Mutating a nanobody against a bacterial Hpt domain protein

The starting design is a 113-residue nanobody with no reliably modelled position on its target, an Hpt domain-containing protein from Gammaproteobacteria. All structures here are computed, and every verdict on binding is a prediction from a modelled interface, not a measurement. Numbering runs sequentially along each chain, without an antibody scheme.

Target sequence: MTELSPRAQVLQAQLLRRYLDSIPEKLTQLADAWAVVQASAWSADSLARLKTPVHRLAGSAGSYGLEEVGLAARTLDASLKVSGPTPEQQDEIEQQLETLLCALAVAQKKT

Starting nanobody: QVQLVESGGGLVQPGRSLRLSCAASGYTISNRIMAWYRQAPGKQRELVASILPVDYTMYADSVKGRFTISRDNGKNTVYLQMNSLKPEDTAVYYCNVRLRDYWGQGTQVTVSS

Trial 1 changes the nanobody's leucine 52 to tyrosine in CDR2 and leucine 99 to valine in CDR3. The variant is predicted to bind much more tightly and becomes the current lead. It now settles on the target's helices, with Tyr52 against target Leu27, Leu101 and Ala105, a nonpolar patch suited to an aromatic ring. Val99 nestles against target Trp34, Glu94, Leu97 and Glu98 and makes backbone hydrogen bonds to Trp34 and Gln38. This trial cannot divide the credit between the mutations.

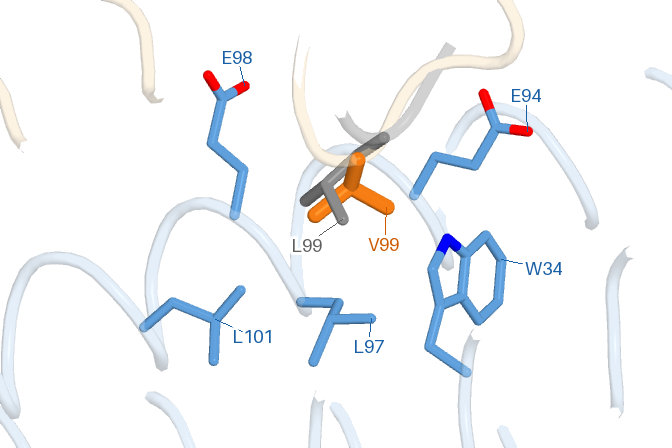
Leucine 99 (gray) to valine (orange), with target Trp34, Glu94, Leu97, Glu98 and Leu101 in blue. These views use one predicted model apiece and draw its polar contacts as dashes; only those that persist from model to model count as bonds in the text.

Trial 2 takes aspartate 55 to tryptophan in CDR2 and arginine 98 to methionine in CDR3. Predicted binding is about the same, so the lead stays. Asp55 only grazes target Lys109, and tryptophan finds no lasting partner. Met98 trades arginine's faint contact with target Ala31 and Glu98 for packing against Leu101. Elsewhere, binder Arg100 gains a salt bridge to Glu98 while binder Val54 loses its packing against Lys109, so gains and losses may cancel.

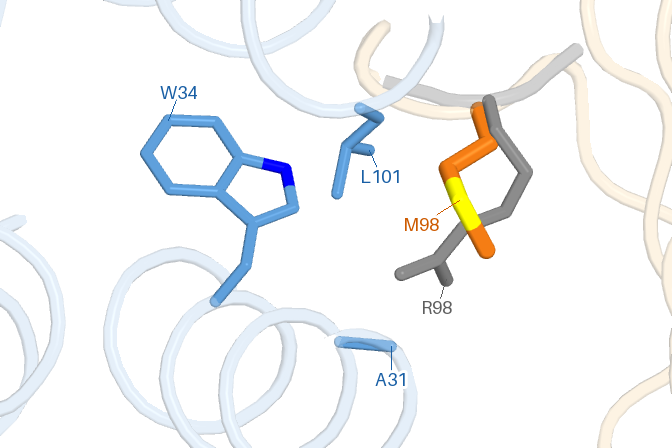
Arginine 98 to methionine, with target Ala31, Trp34 and Leu101.

Trial 3 combines arginine 32 to tyrosine in CDR1 with tyrosine 52 to glutamate. The calculation strongly disfavors the pair, and it is dropped. In the lead, Arg32 forms a salt bridge with target Glu98 and Tyr52 covers the nonpolar patch, whereas the variant has no dependable placement. Burying a carboxylate among leucines is probably costly, though neither mutation is isolated.

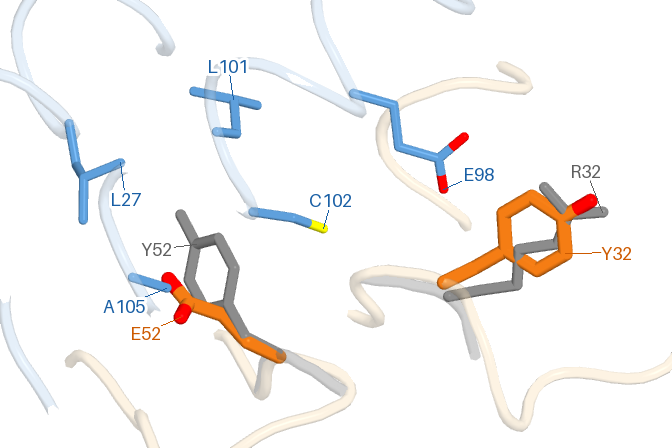
Tyrosine 52 to glutamate and arginine 32 to tyrosine, overlaid on the earlier pose, with target Leu27, Glu98, Leu101, Cys102 and Ala105.

In trial 4, proline 53 to leucine in CDR2 is predicted to weaken binding greatly and is not kept. Both residues rest against target Cys102, and binder Arg100 even gains the Glu98 salt bridge, so the contacts do not explain the loss. Proline's rigidity may help shape the loop.

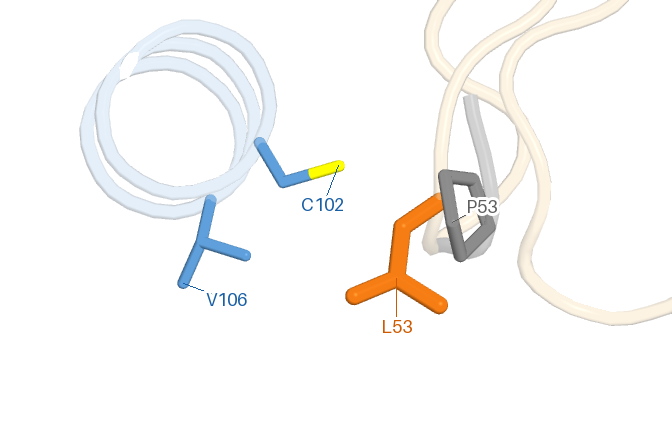
Proline 53 to leucine, with target Cys102 and Val106.

Trial 5 changes tyrosine 52 to leucine and valine 99 to isoleucine. This is expected to be a much weaker binder, and the lead stands. Leu52 keeps only target Leu101 from the tyrosine's patch, while Ile99 loses valine's packing and hydrogen bonds and merely brushes target Gln38. Binder Met58 shifts from target Pro24 to Thr28, and binder Ile33 leaves Cys102. The whole nanobody seems to slide, and either mutation could be responsible.

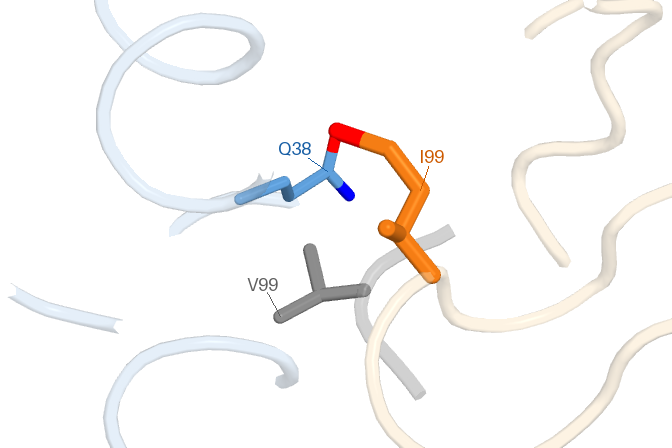
Valine 99 to isoleucine near target Gln38, with the old binder overlaid on the new pose.

Trial 6 pairs valine 54 to aspartate in CDR2 with arginine 100 to tyrosine in CDR3. Predicted binding is far weaker, so both are discarded. The lead's Val54 lies against target Ala105, Val106 and Lys109, and its Arg100 forms salt bridges with target Asp91 and Glu94. The variant cannot be placed reliably, perhaps because of the new charge on a largely nonpolar spot, the lost bridges, or both.

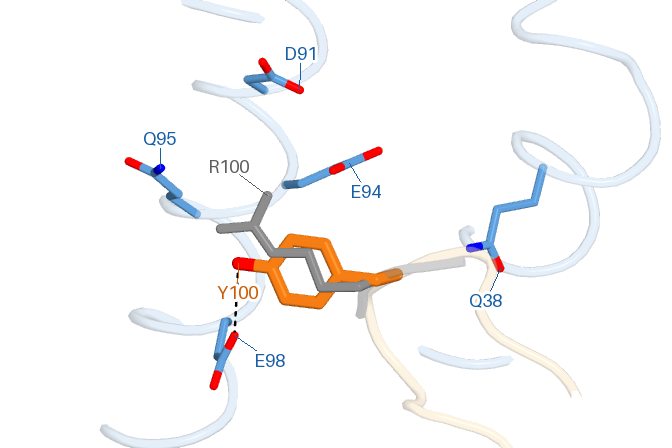
Arginine 100 to tyrosine, with target Gln38, Asp91, Glu94, Gln95 and Glu98.

Trial 7, valine 54 to isoleucine, leaves predicted binding essentially unchanged, and valine stays. Isoleucine covers the same target residues, Ala105, Val106 and Lys109, and adds a backbone hydrogen bond to Lys109. The site appears to accept either branched hydrophobic side chain.

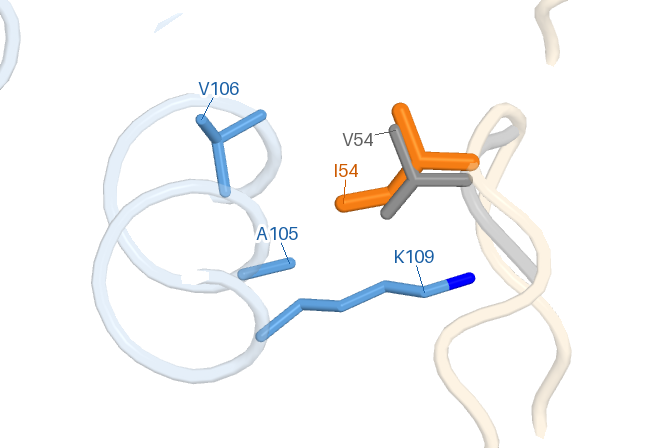
Valine 54 to isoleucine, with target Ala105, Val106 and Lys109.

Trial 8 changes isoleucine 33 to tyrosine in CDR1. The variant is predicted to bind much more weakly and is set aside. Ile33 sits against target Leu101 and Cys102, in the middle of the interface, and with tyrosine no convincing arrangement emerges. The ring is probably too bulky for that space.

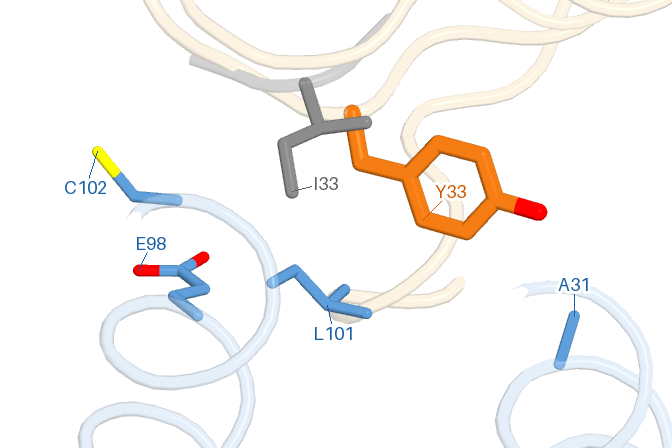
Isoleucine 33 to tyrosine, with target Ala31, Glu98, Leu101 and Cys102.

In trial 9, tyrosine 52 to serine is heavily disfavored by the calculation, so tyrosine remains. Serine keeps a hydroxyl but is too short to span target Leu27, Leu101 and Ala105, and the nanobody loses its defined position. This single mutation suggests that the ring is an anchor.

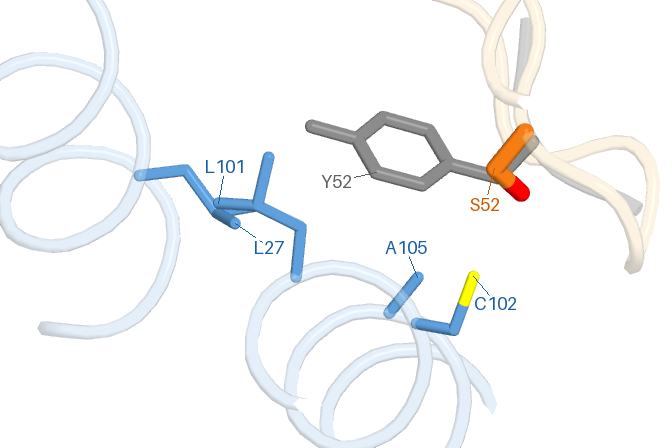
Tyrosine 52 to serine, with target Leu27, Leu101, Cys102 and Ala105.

Trial 10, arginine 98 to leucine, is predicted to strengthen binding and gives the new lead. Arginine skims target Ala31 and Glu98, and leucine just as lightly meets Trp34, Gln38 and Leu101. Binder Arg100 gains the Glu98 salt bridge, but that also happens in trials 2 and 4 without a net benefit. The contacts explain little, though leucine may suit these partly nonpolar surroundings better than a charged side chain does.

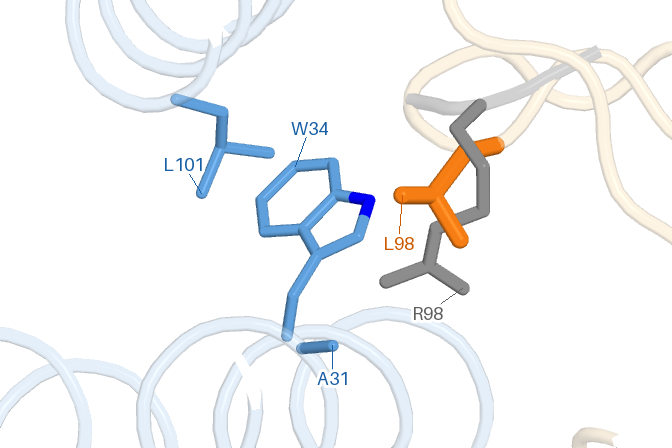
Arginine 98 to leucine, with target Ala31, Trp34 and Leu101.

Trial 11 takes arginine 32 to serine. The variant is expected to bind about as well as the current lead and is not adopted. The salt bridge to target Glu98 dwindles to a passing contact, which suggests it contributes little. Exposed ion pairs often barely repay the cost of shedding water.

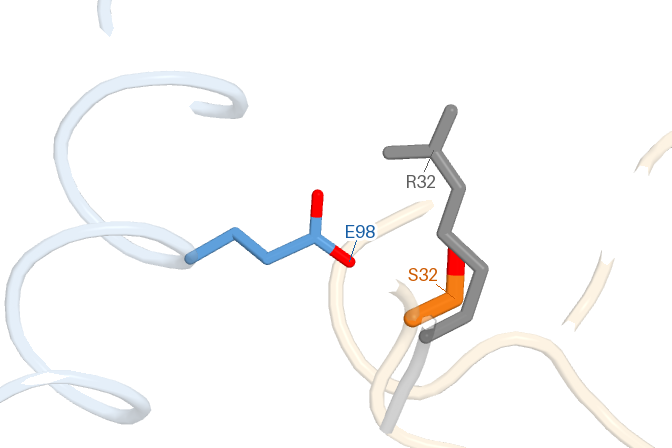
Arginine 32 to serine, with target Glu98.

In trial 12, asparagine 31 to glycine in CDR1 makes no real difference to predicted binding, and the lead is retained. Both residues only just reach target Glu98, as befits a position at the rim.

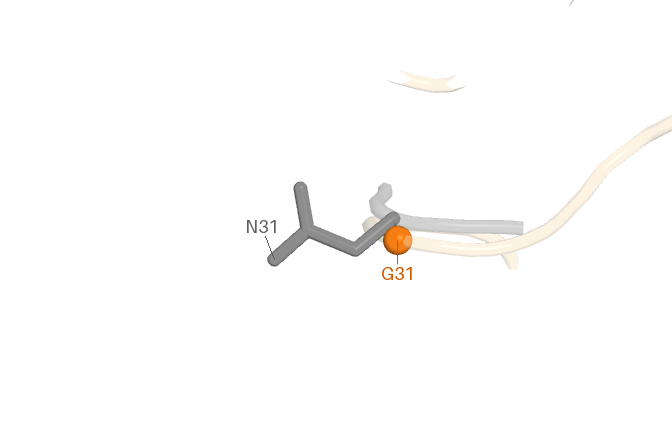
Asparagine 31 to glycine, with no target residue near enough to draw.

Trial 13 changes arginine 100 to glutamine. This is expected to be a stronger binder and takes over as the current lead. Arginine's salt bridges to target Asp91, Glu94 and Glu98 give way to a hydrogen bond to Glu98. Meanwhile, binder Tyr52 gains packing against target Cys102, and binder Asp101 against target Gln38. The shorter, neutral side chain may let the loops seat more closely, outweighing the lost charge pairing.

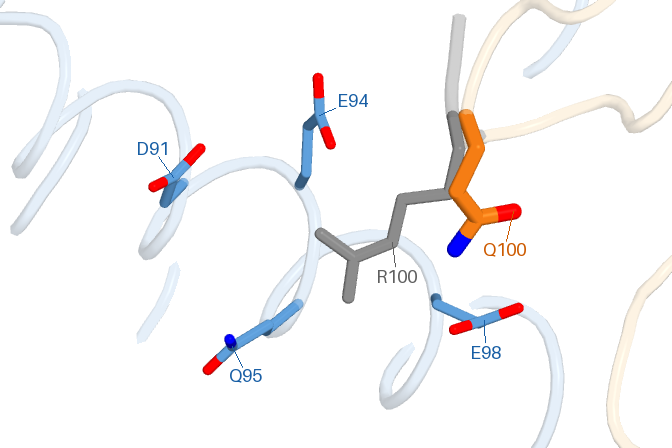
Arginine 100 to glutamine, with target Asp91, Glu94, Gln95 and Glu98.

With trial 14, isoleucine 33 to arginine, predicted binding is much weaker, and isoleucine is kept. Packing against target Leu101 and Cys102 is replaced by a backbone hydrogen bond to Glu98. Binder Leu98 picks up target Glu94 and Leu97, and binder Val99 picks up Gln95 but loses its hold on Trp34. Binder Val54 also loses a backbone hydrogen bond to Lys109 present in the current lead. A long, charged residue here seems to push the loops out of register.

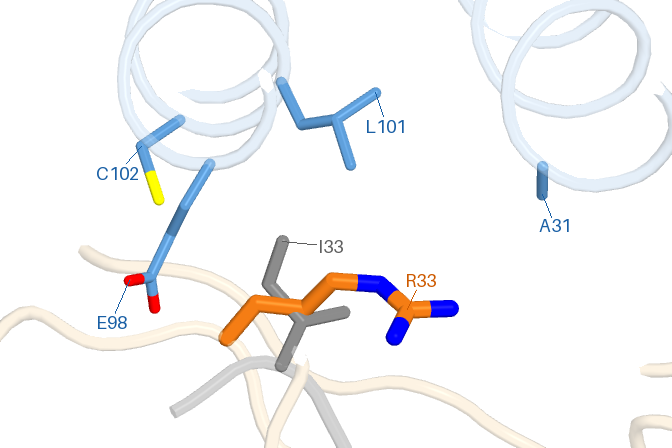
Isoleucine 33 to arginine, with target Ala31, Glu98, Leu101 and Cys102.

Trial 15, leucine 98 to glycine, is predicted to weaken binding sharply and is rejected. In the current lead Leu98 rests against target Ala31, while the glycine variant finds no trustworthy placement. Glycine removes that packing and probably loosens CDR3 right beside Val99.

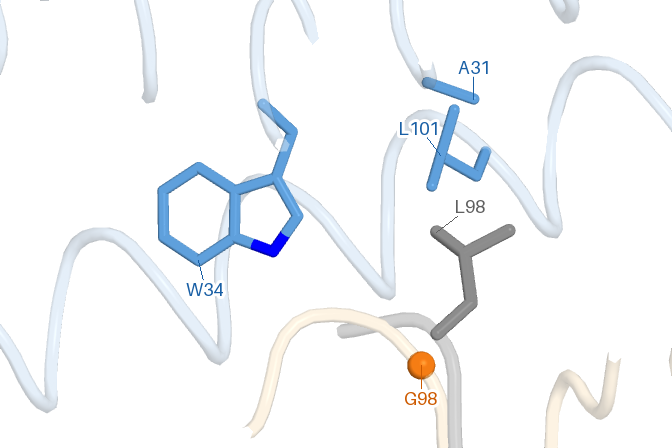
Leucine 98 to glycine, overlaid on the earlier pose, with target Ala31, Trp34 and Leu101.

Trial 16 changes tyrosine 52 to valine. The variant is predicted to bind far more weakly, and the lead holds. Valine still meets target Cys102 and Ala105 but no longer reaches Leu27 or Leu101. Hydrophobicity without the ring's reach appears insufficient.

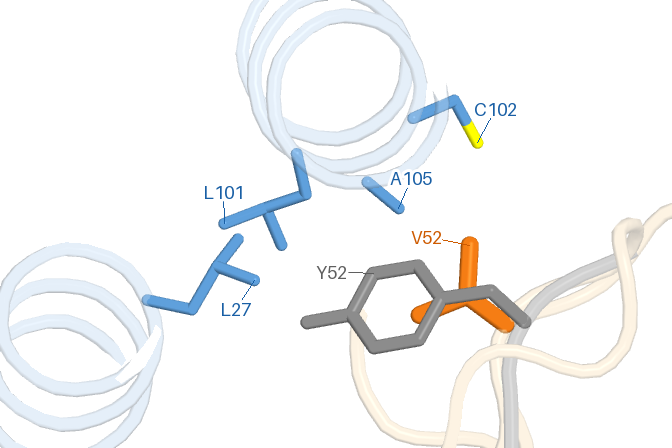
Tyrosine 52 to valine, with target Leu27, Leu101, Cys102 and Ala105.

The best design overall comes from trial 13, carrying leucine 52 to tyrosine, arginine 98 to leucine, leucine 99 to valine and arginine 100 to glutamine. Its interface is confidently modelled, and it is predicted to bind much more tightly than the start.

Final nanobody: QVQLVESGGGLVQPGRSLRLSCAASGYTISNRIMAWYRQAPGKQRELVASIYPVDYTMYADSVKGRFTISRDNGKNTVYLQMNSLKPEDTAVYYCNVLVQDYWGQGTQVTVSS

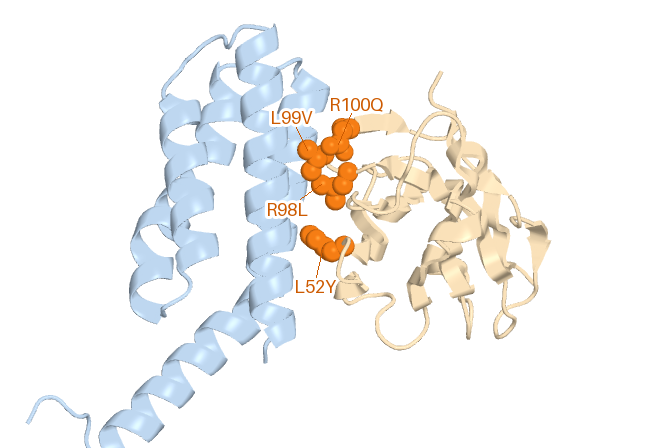
The final complex, with the target pale blue, the binder pale orange and side chains that differ from the start as orange spheres.

For this target, the predictions favor a close hydrophobic fit over Leu27, Leu101, Cys102 and Ala105. On the binder, that means tyrosine at 52 and a compact aliphatic residue such as isoleucine at 33, supported by proline at 53 and valine or isoleucine at 54. Binder Tyr56 and Met58 extend this surface but are untested. In CDR3, the favored combination is leucine at 98, valine at 99 against target Trp34, and neutral, polar glutamine at 100, although valine's own contribution is never isolated.

The calculations argue against small side chains at binder position 52, bulky or charged ones at 33, leucine in place of Pro53, and glycine at 98. Acidic residues at 52 and 54 are suspect too, though tried only alongside other mutations. Positions 31 and 32, and probably 55, look tolerant. Despite the target's cluster of acidic residues, predicted binding seems to depend more on well-fitted packing than on salt bridges.